# A helical minibinder against ketohydroxyglutarate aldolase

An arginine on an early strand of the target marked the binding site, placing a positive charge among acidic side chains and beside a patch of leucines and valines. The target was ketohydroxyglutarate aldolase from Pseudonocardiaceae, possibly a single domain of it, and the binder was an 89-residue minibinder. All structures and effects on binding were computed, not measured.

Target sequence: MAGRVLVSVADGHAIDDVAAACSAAGLQVEKVLRGVGVVVGTCDDEHRDGLSAVTGVGAVEPDREVRLDPPDSGVQ

Starting binder: NLLRRLLRAGKRLVETTPVFNEETFSTLKLYAVKLYDIIEERPAKLGAGFKDMIKDDERMRKEFEAVHKRGRARLKAYKAARAAAAANQ

The predicted pose of the binder on its target:
Amino acid sequence: MAGRVLVSVADGHAIDDVAAACSAAGLQVEKVLRGVGVVVGTCDDEHRDGLSAVTGVGAVEPDREVRLDPPDSGVQ
Amino acid sequence: NLLRRLLRAGKRLVETTPVFNEETFSTLKLYAVKLYDIIEERPAKLGAGFKDMIKDDERMRKEFEAVHKRGRARLKAYKAARAAAAANQ
Repeated sequence: MAGRVLVSVADGHAIDDVAAACSAAGLQVEKVLRGVGVVVGTCDDEHRDGLSAVTGVGAVEPDREVRLDPPDSGVQ
Repeated sequence: NLLRRLLRAGKRLVETTPVFNEETFSTLKLYAVKLYDIIEERPAKLGAGFKDMIKDDERMRKEFEAVHKRGRARLKAYKAARAAAAANQ
């Protein structure tokens, strides 16, 4: 099963080079977040370990649900 | 406005978390991804006539990038402190 993952780019590496290497390792690159050094894409479970081994990859994390404060909580 | 909520959450995370570690930074990265998703989807869904909203989105993206830079600095400080503690064993 394929899932969305967040690939962090280590300091000293060009994000475009890392994105290309991740694509070669099985990542279907969706977008490159240059301002924060993250490559977002879709990867099958069988390829996720390979992404961690790519030169310049700092972390590979699954996309997950975020929780935010309720819209009206800041008033009371 | 979901973008403003994401920005506020990111600022709170960086400003108030006592131990800013890899897990904390992971949460900040998720906020960044959600923020970018919303910004990229708006032009396609709302059409070209929403220039004022696009400018506001760019402002919030730049603010979030500054928050993320602060978070990265906090993570580096945490890693340095952890390495120093290990060297004293």

The binder's second helix formed most of the starting interface, reaching from target Glu61 across Leu6 and Val40 to Arg4 and Lys31. The first helix met the target loop around Leu68, and the third met target Gly35 and Val36. Each mutant combined three binder substitutions and was compared with the working design, the best obtained up to that point.

## The Leu68 loop and the basic side of the site

The first mutant changed Arg5 to Glu, Asp37 to Glu and His68 to Phe, and predicted affinity was essentially unchanged. Binder position 5 lost its packing against target Leu68 and Pro71 and its hydrogen bond to the Asp69 backbone. Binder Glu37 kept the salt bridge to target Arg4 but only packed against Lys31, while the new phenylalanine lay against target Val36, as histidine had. The losses were either inexpensive or offset, and the starting design was retained.

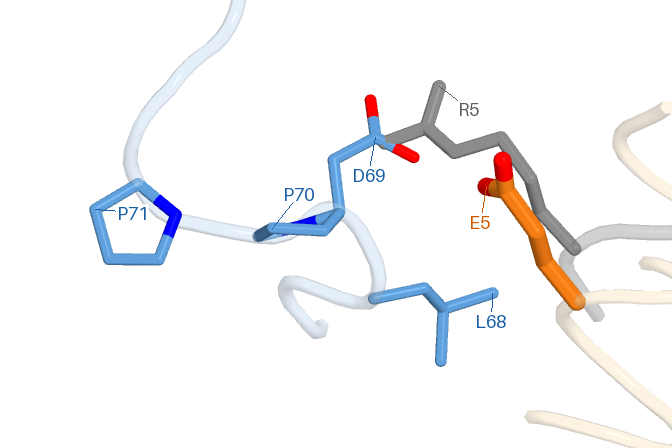
Arg5 to Glu, with the old side chain in gray, the new one in orange, and target Leu68, Asp69, Pro70 and Pro71 in blue. Dashes in these pictures mark polar contacts in a single prediction; the text counts only contacts that most of the models share.

Changing Leu2 to Met, Glu40 to Asp and His68 to Phe increased predicted affinity. The shorter binder Asp40 gave up packing against target Lys31 but preserved the salt bridge, and binder Met2 only grazed target Leu68. Binder Phe68 may have offered target Val36 a more hydrophobic partner, and binder Arg72 gained a hydrogen bond to that valine's backbone. No substitution could be credited alone. This mutant became the working design.

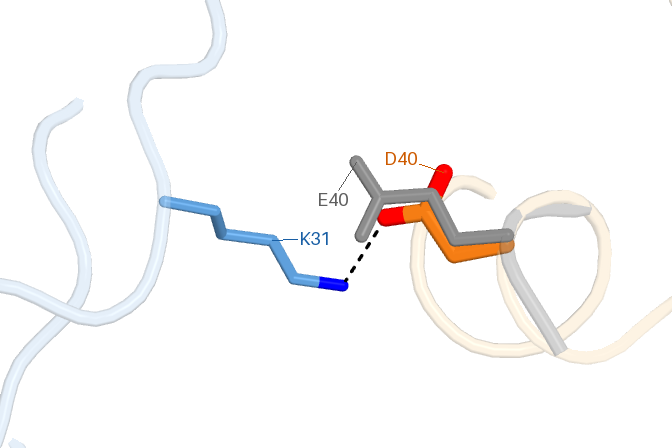
Glu40 to Asp beside target Lys31.

Arg5 to Val, Ser26 to Lys and Tyr36 to His left predicted affinity about level and were not adopted. Binder Val5 still contacted target Leu68 and Pro71, without the backbone hydrogen bond. Binder Lys26 traded a hydrogen bond to target Glu61 for packing and brought positive charge near target Arg64. Histidine covered target Leu33 as tyrosine had, so preserved packing may explain the tolerance.

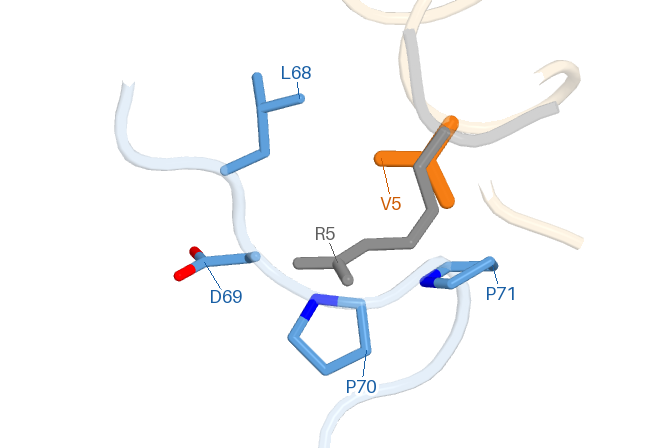
Arg5 to Val with target Leu68, Asp69, Pro70 and Pro71.

## The central strands and the Asp11 edge

With Val33 to Ile, Asp37 to Glu and Arg72 to Met, predicted affinity decreased. The isoleucine reached target Leu33 in addition to Leu6 and Val40, but the glutamate again formed no salt bridge to target Lys31. Methionine could not replace the arginine's hydrogen bond to the target Val36 backbone. Because binder Glu37 had been tolerated earlier, crowding at position 33 or the loss at position 72 seemed likelier causes.

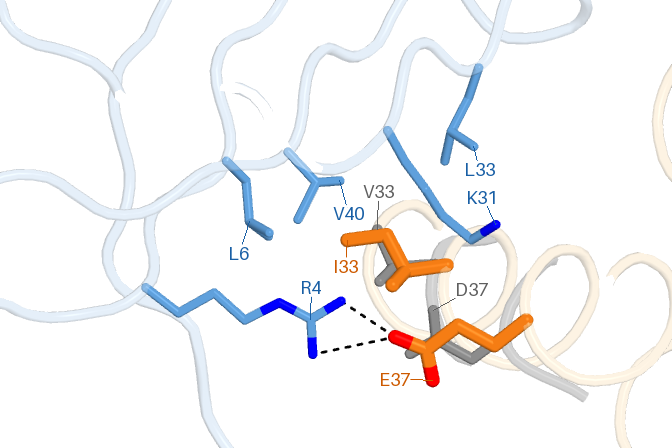
Val33 to Ile and Asp37 to Glu among target Arg4, Leu6, Lys31, Leu33 and Val40.

Met2 to Leu, Ile39 to Pro and Arg72 to Lys together lowered predicted affinity. The leucine rested against target Leu68, and the lysine exchanged the backbone hydrogen bond for a salt bridge to target Asp11. Binder position 39 had no lasting target contact, but proline lacks the amide hydrogen that a helix needs. Distortion of the second helix was plausible, since neighboring Asp40 lost its salt bridge to target Lys31.

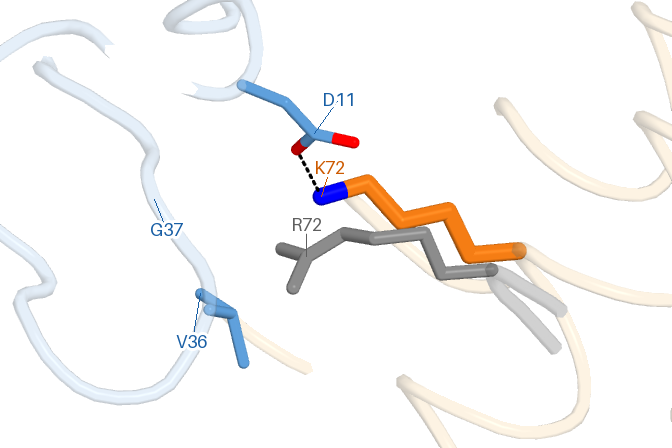
Arg72 to Lys near target Asp11, Val36 and Gly37.

When Asn1 to Ser, Pro43 to Arg and Arg72 to Lys were combined, predicted affinity increased. Binder Lys72 again paired with target Asp11, while positions 1 and 43 made no persistent target contact before or after. The salt bridge may have helped, as may removing a proline from the second helix, but the effects were not separated. All three substitutions entered the working design.

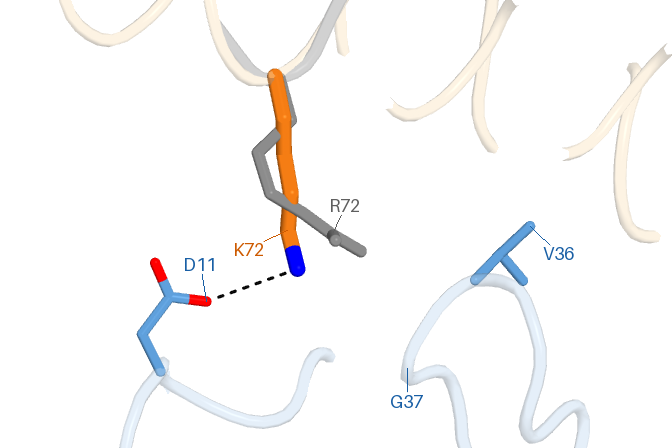
Arg72 to Lys, drawn with target Asp11, Val36 and Gly37.

## The second helix and positions outside the interface

Lys29 to Leu, Tyr36 to Trp and Asp37 to Asn produced a large decrease in predicted affinity. Binder Leu29 lay against target Leu6, Val38 and Glu61, but forfeited the lysine's hydrogen bond to Ser8 and salt bridge to Glu61. Neutral Asn37 on the binder replaced salt bridges to target Arg4 and Lys31 with a hydrogen bond to Lys31. Added packing, including the tryptophan's contact with target Gly35, apparently could not make up for the lost charge pairing.

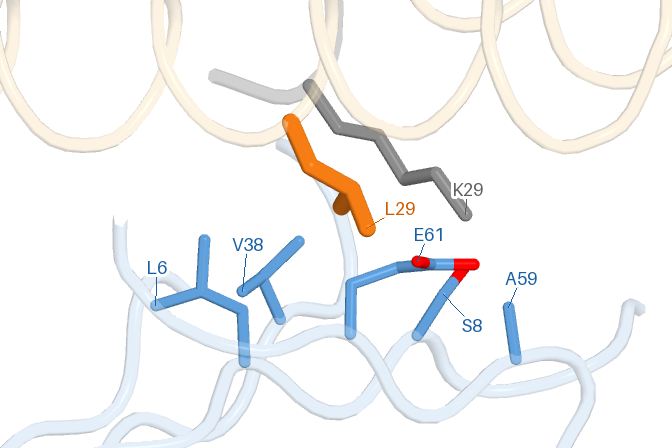
Lys29 to Leu facing target Leu6, Ser8, Val38, Ala59 and Glu61.

Thr24 to Ala, Ile38 to Val and Ala73 to Glu made no appreciable difference to predicted affinity. None of these binder positions engaged the target consistently in either form, and packing elsewhere shifted only modestly. The working design stayed as it was.

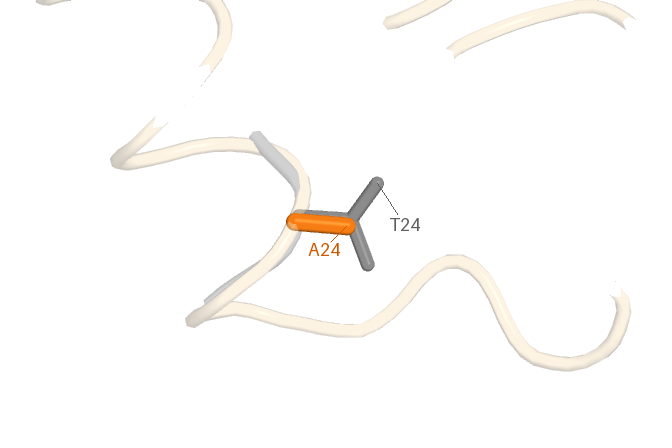
Thr24 to Ala, with no target residue near enough to draw.

For the mutant carrying Met2 to Ile, Arg5 to Asp and Val33 to Glu, predicted affinity fell sharply. Binder Glu33 gained a salt bridge to target Arg4, but put an acidic side chain against hydrophobic Leu6 and Val40 and close to acidic Asp63. Burying that charge probably cost more than the pairing returned. Binder positions 2 and 5 also largely withdrew from the target Leu68 loop, although a similar loss at position 5 had been tolerated before.

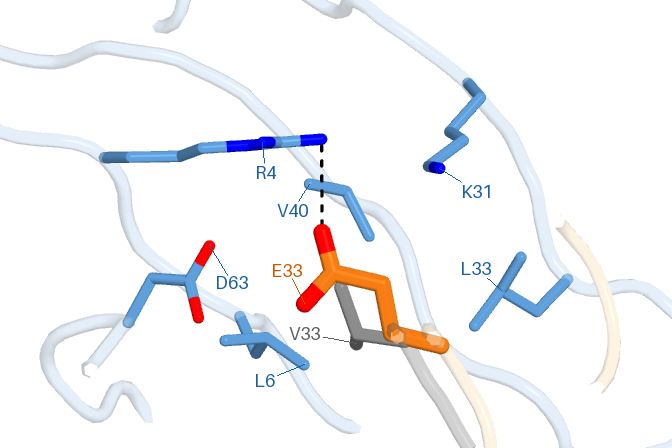
Val33 to Glu among target Arg4, Leu6, Lys31, Leu33, Val40 and Asp63.

After Lys51 to Gly, Asp52 to Glu and Ala73 to Glu, predicted affinity remained much the same. These positions in the binder's third helix lay outside the interface, and even glycine, which generally destabilizes helices, had no evident cost in this combination. The substitutions were not carried forward.

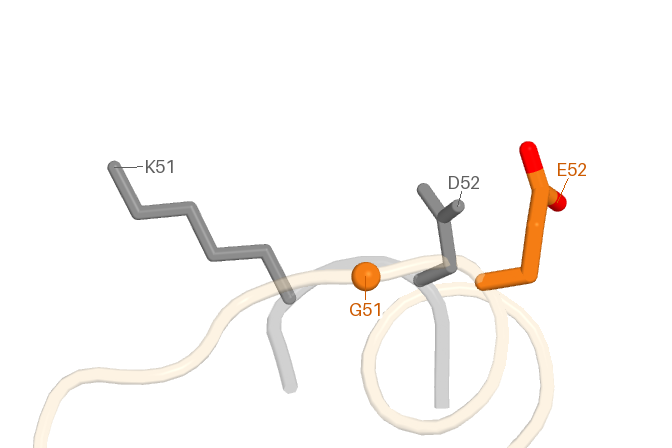
Lys51 to Gly and Asp52 to Glu, with no target residue within drawing distance.

## The Val36 patch and the flanking loops

Ala32 to Tyr, Val33 to Leu and Lys72 to Ile greatly decreased predicted affinity. The tyrosine extended from target Val36 to Leu33, and the leucine reached target Arg4 and Val40 as well as Leu6. However, binder Tyr36 lost contact with target Val36, and isoleucine could not pair with target Asp11. Larger side chains may have crowded the second helix's seat on the target, despite touching more residues.

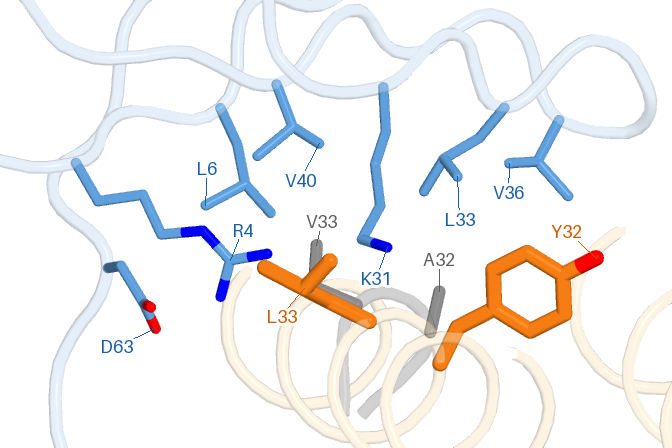
Val33 to Leu and Ala32 to Tyr, with target residues including Arg4, Leu6, Leu33, Val36 and Val40.

Introducing Ser1 to Asn, Ala32 to Val and Met53 to Ala reduced predicted affinity. Of these binder positions, only 32 contacted the target, meeting Val36 in both forms, while binder Leu30 lost its packing against target Val66. Valine is bulkier than alanine and less suited to a helix, and shortening Met53 might have loosened the binder's fold. The contacts did not distinguish these explanations.

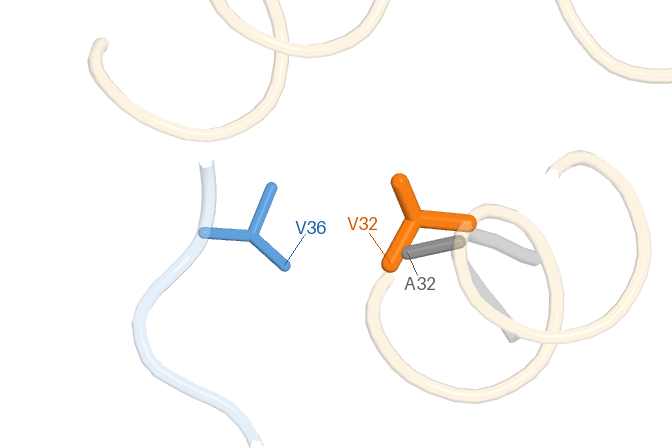
Ala32 to Val beside target Val36.

Arg5 to Val, Asp40 to Gln and Lys72 to His gave a decrease in predicted affinity. The glutamine held target Lys31 by a hydrogen bond instead of a salt bridge, and the histidine scarcely reached target Asp11. Binder Val5 kept its packing against target Leu68 and Pro71 and had been tolerated earlier, so the lost charge pairs were the more probable cause.

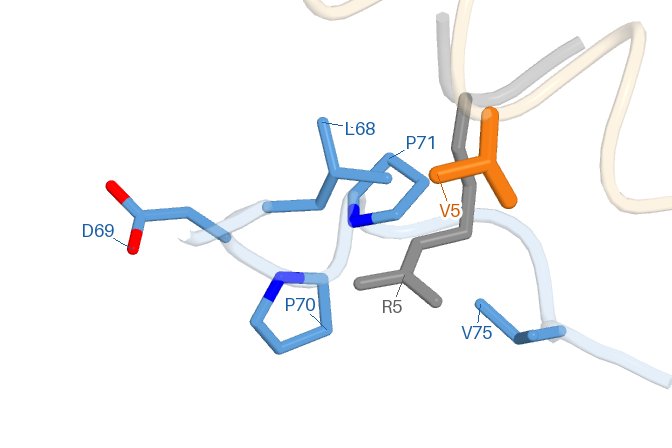
Arg5 to Val alongside target Leu68, Asp69, Pro70, Pro71 and Val75.

## The Glu61 region and the third helix

With Arg4 to His, Leu30 to Arg and Asp37 to Asn in the binder, predicted affinity dropped steeply. Binder Leu30 had rested against target Asp63, Arg64 and Val66. Its replacement gained a salt bridge to target Glu61 and a hydrogen bond to the Pro62 backbone, but sat near the like charge of Arg64. The asparagine lost the salt bridges to target Arg4 and Lys31, and binder position 4 stayed clear of the interface. Either second-helix substitution could have accounted for the decrease.

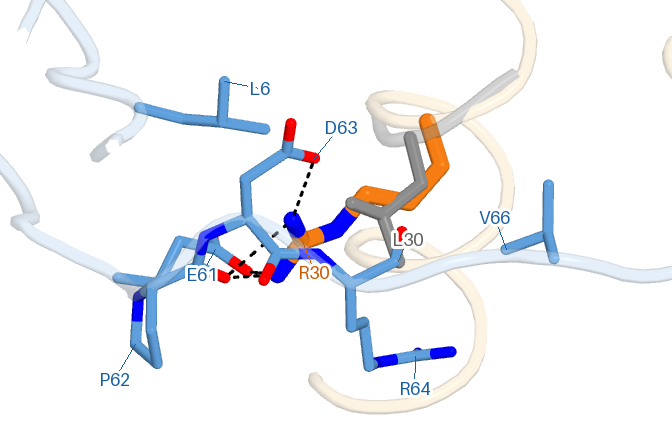
Leu30 to Arg among target Leu6, Glu61, Pro62, Asp63, Arg64 and Val66.

The combination of Tyr36 to Phe, Glu65 to Asp and Lys76 to Glu decreased predicted affinity. The phenylalanine kept contact with target Leu33 but not Val36, and the aspartate still lay against target Gly35. Binder position 76 lost a marginal contact with target Asp11, where a negative charge may have been unfavorable. These small differences did not clearly explain the result.

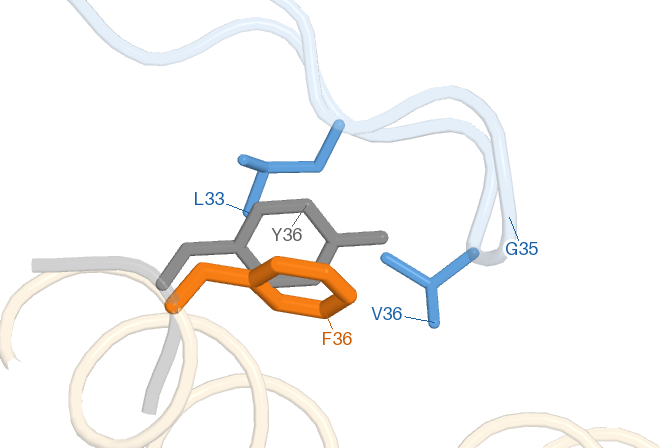
Tyr36 to Phe with target Leu33, Gly35 and Val36.

Ile39 to Val, Lys72 to Arg and Ala86 to Lys left predicted affinity roughly unchanged and were not kept. Binder positions 39 and 86 remained out of regular contact with the target. The arginine lost the salt bridge to target Asp11 and only brushed Val36. That bridge therefore appeared dispensable, which cautioned against attributing the earlier increase to binder Lys72 alone.

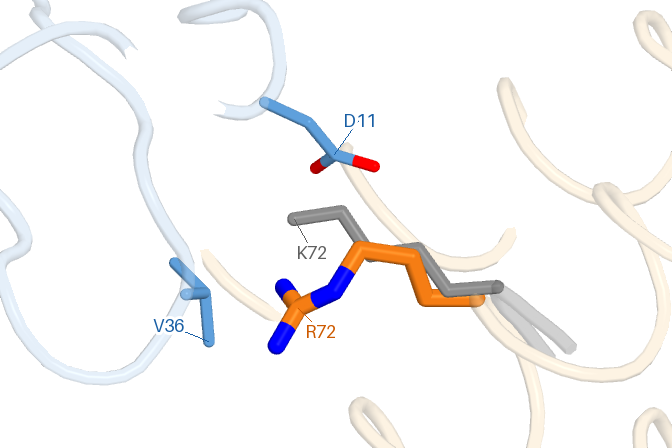
Lys72 to Arg near target Asp11 and Val36.

Arg5 to Lys, Leu30 to Lys and Asp37 to Pro led to a large fall in predicted affinity. Binder Lys5 disengaged from the target Leu68 loop, and the proline abolished pairing with target Arg4 and Lys31 while probably straining the helix. Binder Lys30 formed a salt bridge to target Glu61, as arginine had. Both basic replacements of Leu30 coincided with loss of Asp37, so their own cost remained uncertain.

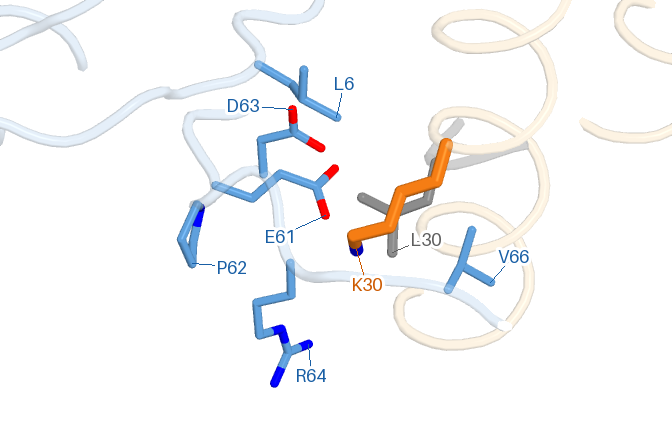
Leu30 to Lys with target Leu6, Glu61, Pro62, Asp63, Arg64 and Val66.

On changing Met2 to Val, Lys29 to Glu and Glu65 to Asp, predicted affinity declined. Binder Glu29 preserved the hydrogen bond to target Ser8 but could not form a salt bridge with Glu61, which also lost its hydrogen bond from binder Ser26. Contacts at binder positions 2 and 65 were unchanged. The charge reversal was a plausible cause, although the aspartate at position 65 had accompanied an earlier decrease too.

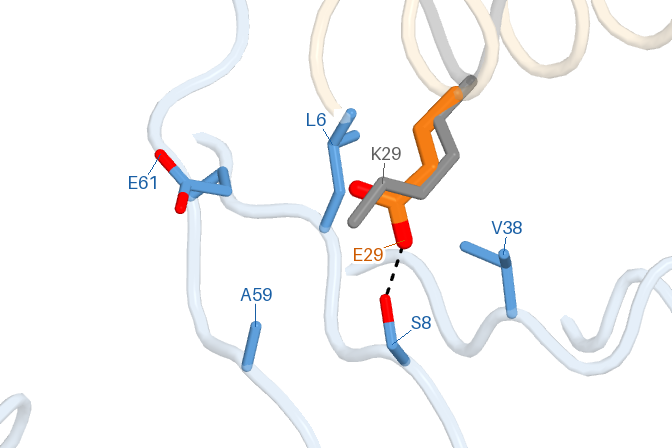
Lys29 to Glu facing target Leu6, Ser8, Val38, Ala59 and Glu61.

Leu6 to Val, Ala32 to Met and Phe68 to Val in the binder strongly decreased predicted affinity. The smaller valines still touched target Leu68 and Val36, respectively, while the methionine spread across target Leu33, Val36 and Val38. Binder Tyr36 lost contact with target Val36, and binder Lys72 lost its pairing with target Asp11. Crowding at position 32 fitted the other enlargements there, although reduced hydrophobic coverage by the valines could also have contributed.

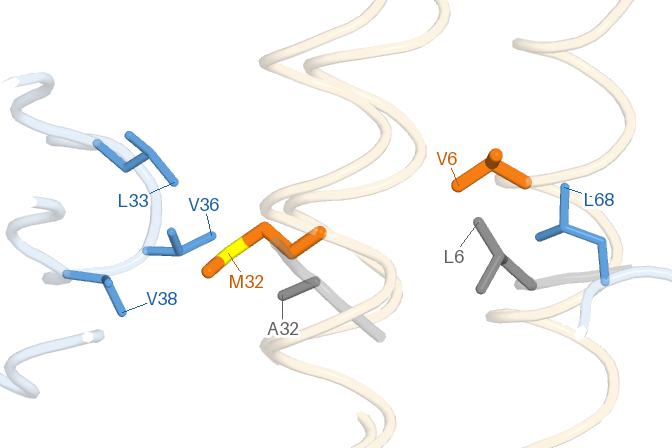
Ala32 to Met and Leu6 to Val with target Leu33, Val36, Val38 and Leu68.

## The whole interface

The best design overall was the sixth mutant, which differed from the start by Asn1 to Ser, Leu2 to Met, Glu40 to Asp, Pro43 to Arg, His68 to Phe and Arg72 to Lys. Its predicted affinity was far higher than that of the starting binder, and its interface was modelled with confidence.

Final binder: SMLRRLLRAGKRLVETTPVFNEETFSTLKLYAVKLYDIIDERRAKLGAGFKDMIKDDERMRKEFEAVFKRGKARLKAYKAARAAAAANQ

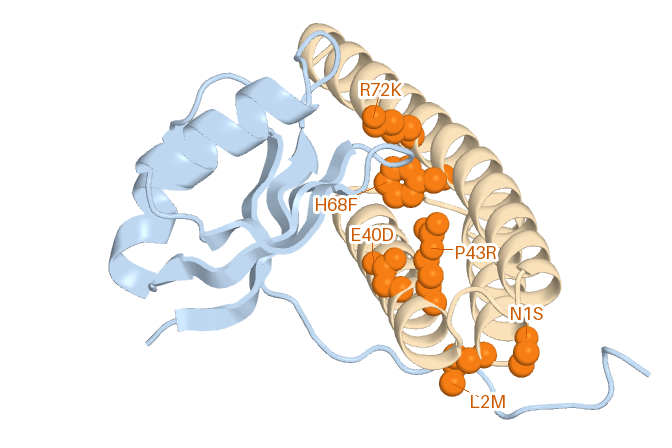
The final complex, with the target in pale blue, the binder in pale orange and side chains that differ from the start as orange spheres.

The predictions favored a second helix with a compact hydrophobic center and complementary charges on either side, although substitutions were never tested singly. At the center, binder Leu30 lay against target Arg64 and Val66, Ala32 against target Val36, and Val33 against target Leu6, with aromatic Tyr36 covering target Leu33 and Val36. On one side, basic Lys29 engaged target Ser8 and Glu61. On the other, acidic Asp37 paired with target Arg4 and Lys31, supported by binder Asp40. Every mutant lacking an acid at position 37 showed a large predicted decrease.

Around this helix, the favored design placed hydrophobic Phe68 against target Val36 and binder Leu6 and Tyr31 against target Leu68. Lysine or arginine served at binder position 72, and position 5 appeared comparatively permissive. The predictions argued against enlarging binder positions 32 or 33, charging positions 30 or 33, removing the charges at 29, 37 or 40, and introducing proline into the second helix. Extra contacts alone were a poor guide to predicted affinity, which appeared to depend more on matching side-chain size and charge to each part of the site.